A nanobody against an Actinomycetes nitroreductase domain-containing protein

The starting design is a nanobody that sets all three of its CDR loops against a largely helical face of the target, a nitroreductase domain-containing protein from Actinomycetes. All structures and shifts in binding described here are computed predictions, not measurements.

Target sequence: MTEQLTVRNTTSVPILDALSDRWSPRGFDANHAIADEDLTAIFEAGRWTPSASNTQPTTLVAGVRGTATFDKIYGTLMDFNLAWADRASLLIAVTVEHERDGKPLRWAEYDAGQVAAHLSIEAQSRGLHTHQLGGIHVDALAEALDLPAGRTPITVIAVGQHDDSDAVSEEIRARDASPRSRRELTDFAQIER

Starting nanobody: QVQLQESGGGSVQPGGSLTLSCAASGYTYSVVYNGWFRQAPGKENEGVAAIRKYVDSTTYADSVKGRFTISRDNAKDTVYLRMNSLKPEDTAIYYCASGLITESGELVFDYWGQGTQVTVSS

Computed backbone of the complex, before any changes:
Amino acid sequence: MTEQLTVRNTTSVPILDALSDRWSPRGFDANHAIADEDLTAIFEAGRWTPSASNTQPTTLVAGVRGTATFDKIYGTLMDFNLAWADRASLLIAVTVEHERDGKPLRWAEYDAGQVAAHLSIEAQSRGLHTHQLGGIHVDALAEALDLPAGRTPITVIAVGQHDDSDAVSEEIRARDASPRSRRELTDFAQIER
Amino acid sequence: QVQLQESGGGSVQPGGSLTLSCAASGYTYSVVYNGWFRQAPGKENEGVAAIRKYVDSTTYADSVKGRFTISRDNAKDTVYLRMNSLKPEDTAIYYCASGLITESGELVFDYWGQGTQVTVSS
Repeated sequence: MTEQLTVRNTTSVPILDALSDRWSPRGFDANHAIADEDLTAIFEAGRWTPSASNTQPTTLVAGVRGTATFDKIYGTLMDFNLAWADRASLLIAVTVEHERDGKPLRWAEYDAGQVAAHLSIEAQSRGLHTHQLGGIHVDALAEALDLPAGRTPITVIAVGQHDDSDAVSEEIRARDASPRSRRELTDFAQIER
Repeated sequence: QVQLQESGGGSVQPGGSLTLSCAASGYTYSVVYNGWFRQAPGKENEGVAAIRKYVDSTTYADSVKGRFTISRDNAKDTVYLRMNSLKPEDTAIYYCASGLITESGELVFDYWGQGTQVTVSS
């Protein structure tokens, strides 16, 4: 059986495998335990992400399933994310510093978005999947993680291995099986050649 | 395993007050709701109040609104039900329960305490 039989993203030209393979499942393997090597690499990839003037406004706060940090991150998700995100092997709160020395860090959320993208691609290259979610109770999460003033979470990233077996509910499997599409390349990018 | 122990039940005259406590242990990360339920003799079990862990969210049965307050001390893993202005119809066995959101999005209370008796009579 060829890998083309399960292609989720149809690209118009070849791109890096992790970029072409990446998608956001909800059906994670509840028995998967993330390896220490994978943890280290994912966070290292995020650490080397560029930032405006190297201000590095992003701090990742993460818990492996079974830890107090995981419980706090999971427990502050909105109900529609509570339904599936406990199956992840790792939850990452992406937090940002919005000001420094009384001045706004204008690019802080932009910089954090790049961190989220880089760690997601590294995870994909290692056979893991990520799902970035916004359905979080932001103030409750900041309080639960005891974040300093001026630092808030902007997204949570669920990390794990995909599970499409009947150990995952039919409802989640159906959502994971939904077709994926993007706008035409010429609609997405206006290139003067 | 999740274990729940109620305390604070007893007898009180109408108009009186009691505070129930529920000490929890063995929580899984999926348990993010706590609730109080009650069952009067010969009646079905009914929900009284519920609270969300970490998130400031409470709900109450209409029959107890304004009289009962549910609260949570996360440091002690303890949930409270402060009952004021008690009436004879509040007489019941009160159960603490813990719940989660299922994969279909339904709130389900799967873990229950042994119950504590509250009696309101003159």

Numbering runs sequentially along each chain, not by an antibody scheme. In CDR1, Tyr29 and Val32 lie against the target's Phe70 and Tyr74 respectively, and Tyr33 hydrogen-bonds to its Asp79. In CDR2, Arg52 forms a salt bridge with that same aspartate, while Tyr54 and Val55 rest on the target's Thr76. In CDR3, Ile101 covers the target's Leu82 and Ala83, and Glu103 reaches its Arg87 and Ser169. Every change below is in the nanobody, and each candidate is built from and compared with the best design so far.

Q: Do histidine in place of Arg52 and lysine in place of Glu103 improve complementarity with the target?

A: No, predicted binding is far worse, and the candidate cannot be placed reliably. Arg52 paired with the target's Asp79 and hydrogen-bonded to the backbone of Gly75 and Leu77, which a shorter, mostly neutral histidine would struggle to do. Lysine puts a positive charge where glutamate paired with the target's Arg87. Either change could be responsible.

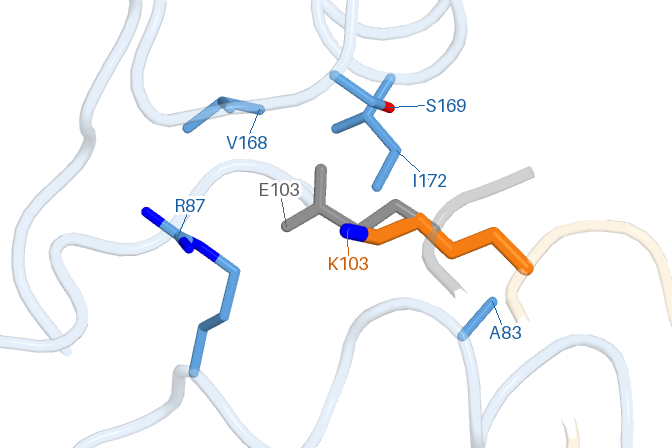
Lysine (new, orange) in place of Glu103 (old, gray), with the target's Arg87, Ser169 and Ile172 in blue. Each close-up shows one of several predicted models, with close polar atoms joined by dashes; the text goes by what most predictions agree on, which may be fewer bonds.

Q: Say whether methionine in place of Ser30, with asparagine in place of Ile101, raises binding.

A: It doesn't; predicted binding falls sharply, with no dependable pose. Ser30 only grazed the target's Tyr74 and Asp86, whereas Ile101 sat against its Asp79, Leu82 and Ala83. A polar amide on that partly greasy patch is the likelier problem, though the changes are not separated.

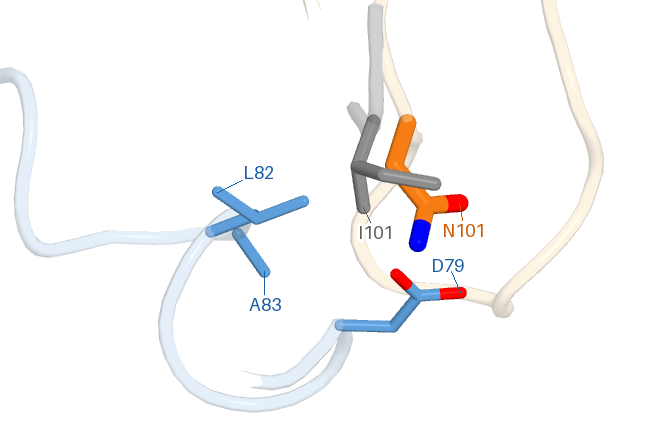
Asparagine in place of Ile101, laid onto the earlier pose beside the target's Asp79, Leu82 and Ala83.

Q: Would isoleucine in place of Val55 and glutamate in place of Ile101 make the binder better?

A: Probably not; it looks far worse, and its position on the target is uncertain. Isoleucine adds only a little bulk where Val55 met the target's Thr76 and His137. Glutamate brings a negative charge to the nonpolar contact beside the target's Asp79, again suggesting that position 101 needs a hydrophobic side chain.

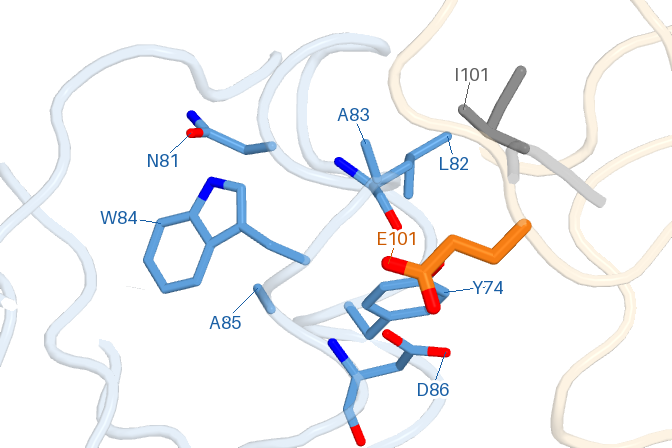
Glutamate in place of Ile101, laid onto the earlier pose near the target's Leu82, Ala83 and Asp86.

Q: If the best design so far acquires glutamine in place of Glu103, which way would binding move?

A: Upward, most likely, and this change is carried forward. The salt bridge to the target's Arg87 disappears, but glutamine hydrogen-bonds to the backbone of both Ala167 and Ser169 and nestles against Val168 and Ile172. An amide can donate hydrogen bonds as well as accept them, which may suit this target loop better than a carboxylate does.

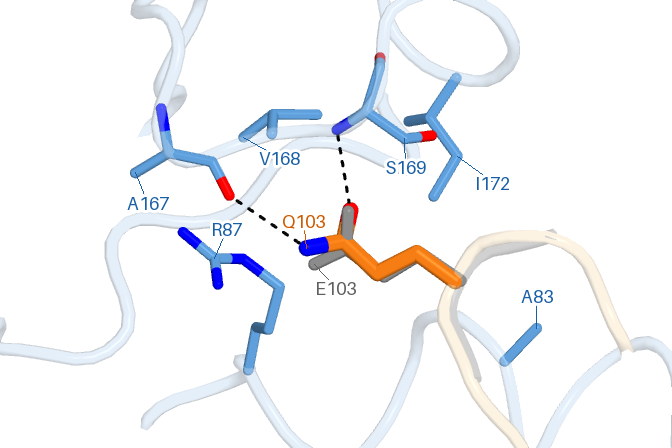
Glutamine in place of Glu103, with the target's Arg87, Ala167, Val168, Ser169 and Ile172.

Q: Does glycine in place of Ser104 improve the fit?

A: No, predicted binding worsens. Serine brushed the target's Glu171, and glycine keeps no consistent contact. So small a loss hardly explains the result; added flexibility in CDR3 may contribute.

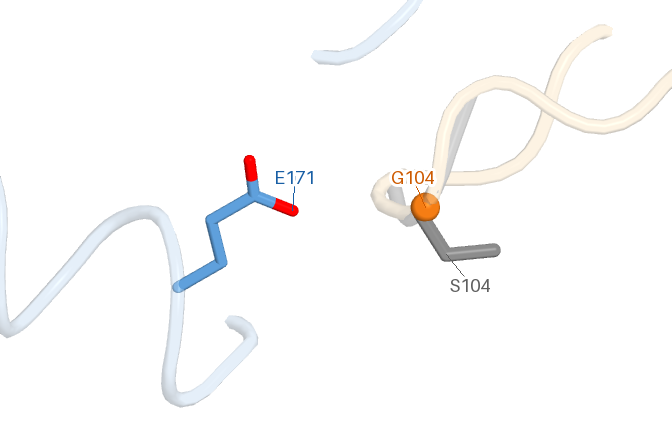
Glycine in place of Ser104, near the target's Glu171.

Q: Say whether aspartate in place of Thr28, with glycine in place of Ser104, raises binding.

A: It doesn't; the prediction is far worse and yields no trustworthy pose. Thr28 in CDR1 had no lasting contact and Ser104 very little, so lost contacts do not account for this. The extra acid may be unwelcome near the target's Asp71 and Asp86.

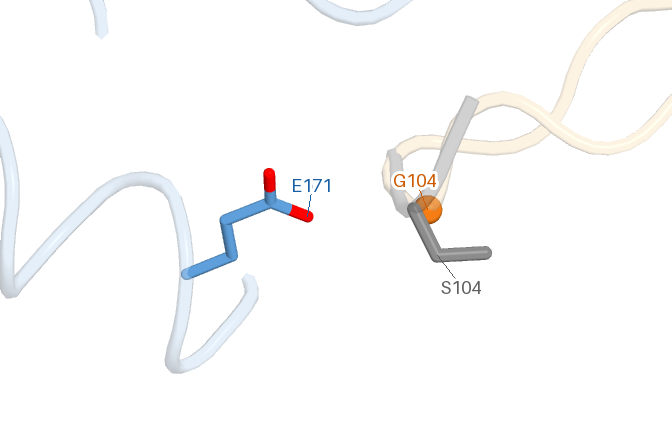
Glycine in place of Ser104, with the target's Glu171.

Q: Would phenylalanine in place of Tyr29 and glycine in place of Ser104 make the binder better?

A: Probably not; it looks worse. The ring stays against the target's Phe70 and Asp86 and meets Asp71, but loses Arg65 and a hydrogen bond to the Asp86 backbone. Gly104 just skims the target's Glu171. Since glycine alone also fares worse, phenylalanine cannot be singled out.

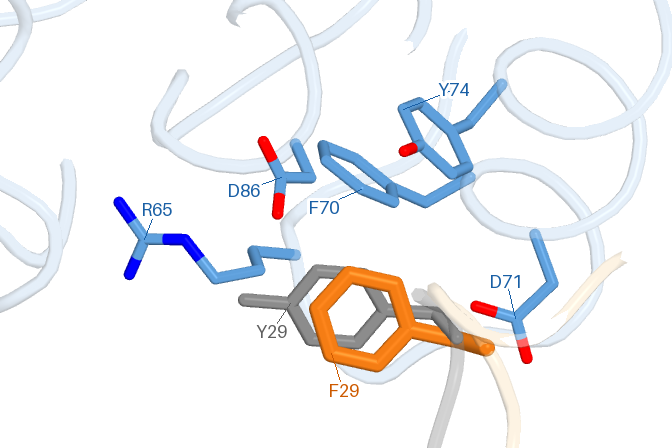
Phenylalanine in place of Tyr29, among the target's Arg65, Phe70, Asp71, Tyr74 and Asp86.

Q: With aspartate in place of Thr102 and glycine in place of Ser104, which way would binding move?

A: Steeply downward, most likely, with no settled pose. These CDR3 residues made only glancing contact with the target's Ala83 and Glu171, too little to explain the drop. They flank Gln103, so the loop's shape may be disturbed.

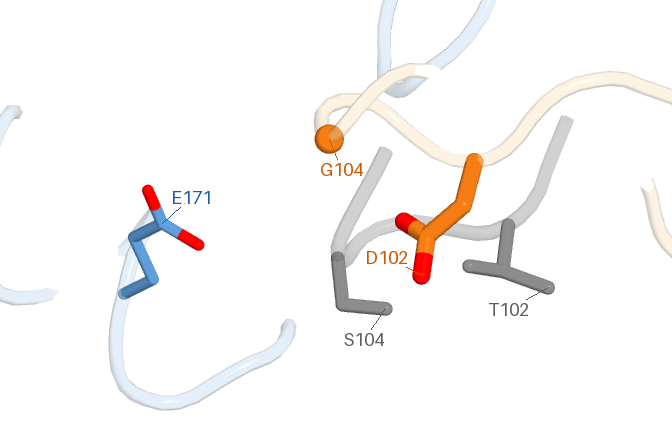
Aspartate in place of Thr102 and glycine in place of Ser104, laid onto the earlier pose near the target's Glu171.

Q: Do arginine in place of Leu100 and tyrosine in place of Gly105 improve complementarity?

A: Yes, predicted binding improves, and both are kept. Glycine hardly reached the target's Ala83, while tyrosine spreads across its Phe80, Ala83 and Glu171. The nanobody's Tyr33 gains packing on the target's Asp79, and the Gln103 backbone bonds to the target's Ser169, although Ser30 loses a hydrogen bond to the target's Asp86. Neither residue at position 100 makes steady contact, but this candidate cannot apportion the credit.

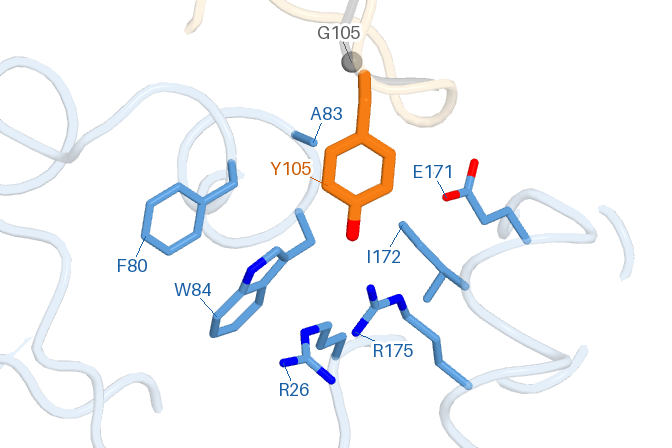
Tyrosine in place of Gly105, with the target's Phe80, Ala83, Glu171 and Arg175.

Q: Say whether proline in place of Ser30 raises binding.

A: It doesn't; predicted binding is about flat, so serine stays. Proline rests against the target's Asp71 and Tyr74, where serine only grazed Tyr74 and Asp86, but the closer contact brings no evident benefit.

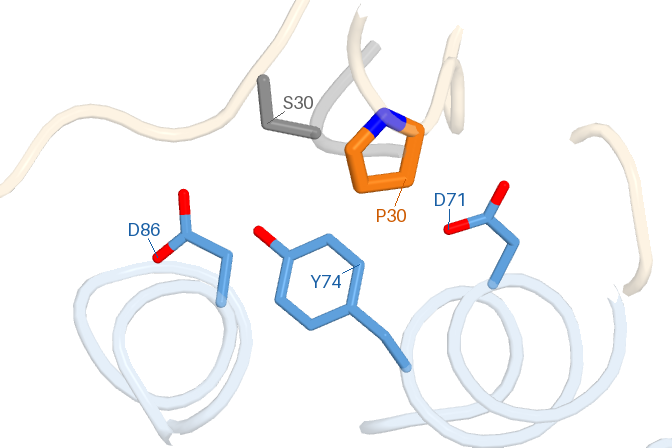
Proline in place of Ser30, beside the target's Asp71, Tyr74 and Asp86.

Q: Would phenylalanine in place of Tyr29 and leucine in place of Val31 make the binder better?

A: Probably, yes, and both are carried forward. The ring gives up the target's Arg65 and gains Tyr74 while keeping Phe70, Asp71 and Asp86. A nonpolar ring may suit these aromatic neighbours. Position 31 has no steady contact either way, yet leucine could help by shaping CDR1, so the gain belongs to the pair.

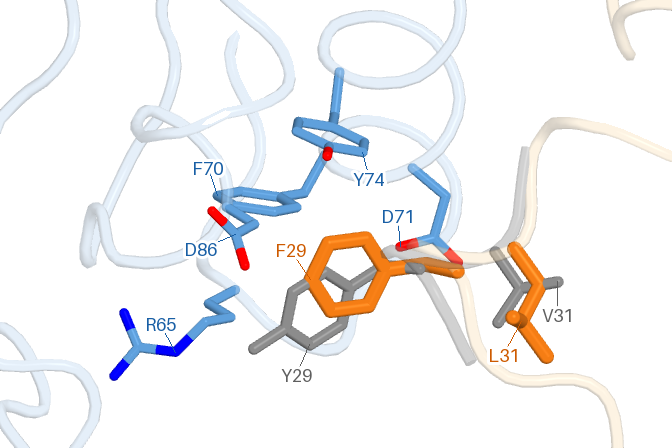
Phenylalanine in place of Tyr29 and leucine in place of Val31, with the target's Phe70, Asp71, Tyr74 and Asp86.

Q: With leucine in place of Ser30 and aspartate in place of Ser104, which way would binding move?

A: Probably nowhere, and neither is kept. Leucine leans on the target's Tyr74 and Asp86 more fully than serine did, while aspartate sits close to the like-charged Glu171 of the target. The effects may cancel, or both may be small.

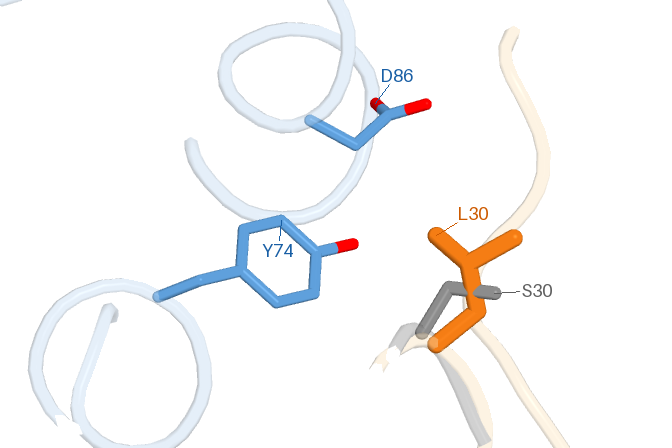
Leucine in place of Ser30, beside the target's Tyr74 and Asp86.

Q: Do proline in place of Asp56 and aspartate in place of Thr102 improve the fit?

A: No, predicted binding is essentially unchanged, and neither is adopted. Proline gives CDR2 a faint new contact with the target's Ala140, and aspartate, like threonine, only skims the target's Ala83. The nanobody's Val32 slips off the target's Leu82 with no apparent net cost.

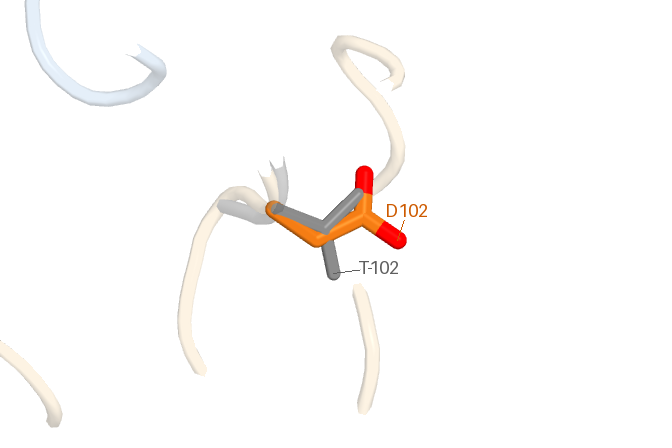
Aspartate in place of Thr102, with no target residue close enough to draw.

Q: Say whether aspartate in place of Thr102, with glycine in place of Ser104, raises binding in the current design.

A: It doesn't; predicted binding stays about level, and the pair is left out. Both positions keep their light contacts with the target's Ala83 and Glu171, while Val32 loses the target's Tyr74 and Leu82. This same pair fared far worse earlier, so the changes adopted since may have made the interface more tolerant.

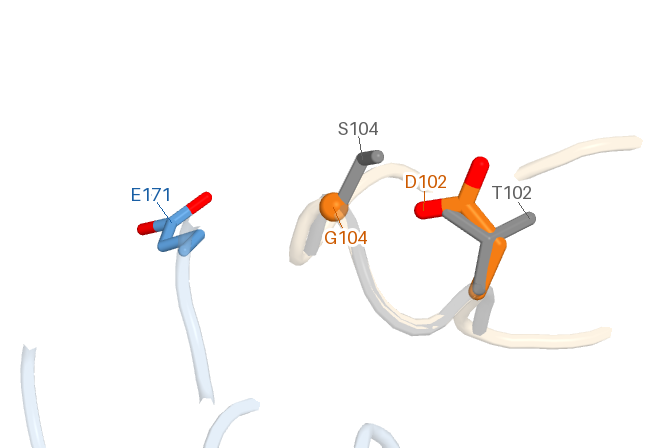
Aspartate in place of Thr102 and glycine in place of Ser104, near the target's Glu171.

Q: Would glycine in place of Tyr105 make the binder better?

A: Probably not; it looks unchanged, and tyrosine stays. Packing against the target's Phe80, Glu171 and Arg175 vanishes, leaving a trace of contact with Ala83. Val32 also loses the target's Leu82, and the Gln103 backbone its bond to the target's Ser169. The contacts do not explain the flat result. Tyrosine seems dispensable here, so Arg100 may have contributed to the earlier gain, perhaps through loop shape or charge.

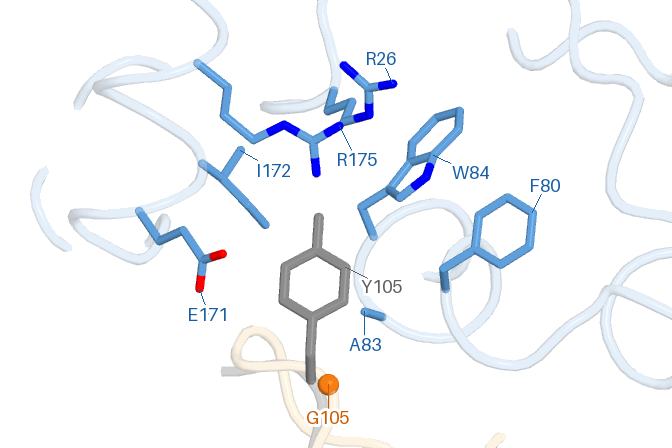
Glycine in place of Tyr105, with the target's Phe80, Ala83, Glu171 and Arg175.

Q: With leucine in place of Gln103 and lysine in place of Ser104, which way would binding move?

A: Far downward, most likely. Leucine cannot make glutamine's side-chain hydrogen bonds and only grazes the target's Ala83, Ser169 and Ile172. Lysine finds no steady partner, not even the target's Glu171, and new packing of Arg52 on the target's Leu82 does not compensate. Losing the amide is the likelier cause, though it is not tested alone.

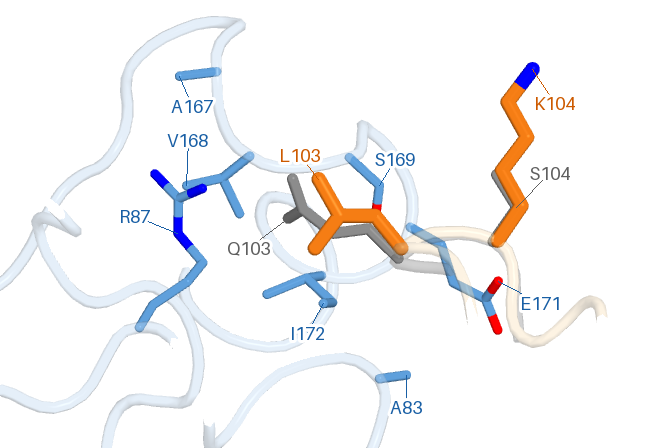
Leucine in place of Gln103 and lysine in place of Ser104, with the target's Ala167, Ser169, Glu171 and Ile172.

The best design overall carries Phe29, Leu31, Arg100, Gln103 and Tyr105. It is predicted to bind far better than the starting design, and its interface is modelled with confidence.

Final nanobody: QVQLQESGGGSVQPGGSLTLSCAASGYTFSLVYNGWFRQAPGKENEGVAAIRKYVDSTTYADSVKGRFTISRDNAKDTVYLRMNSLKPEDTAIYYCASGRITQSYELVFDYWGQGTQVTVSS

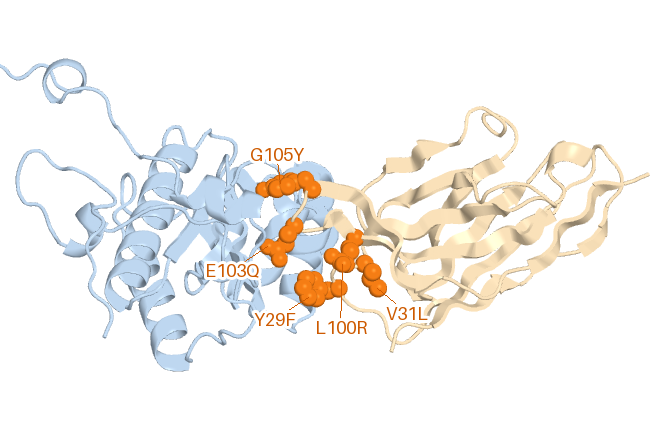
The final complex, with the target in pale blue, the nanobody in pale orange and side chains that differ from the start as orange spheres.

Against this target, the predictions favor a neutral amide at nanobody position 103, bonding to the backbone of the target's Ala167 and Ser169. They also favor hydrophobic Ile101 over the target's Leu82 and Ala83, and Arg52 paired with the target's Asp79, although both are only changed alongside other residues. Tyr33 and Tyr54 support that region but go untested. Phe29 suits the target's Phe70 and Tyr74 when accompanied by Leu31, and Arg100 is worth retaining despite its lack of steady contact.

Extra packing at positions 30 and 105 shows no clear benefit on its own. The predictions argue against polar or acidic side chains at 101, lysine or leucine at 103, and histidine at 52, and they advise caution with aspartate at 28 or 102 and glycine at 104, the latter two being tolerated only once the rest of the design has improved.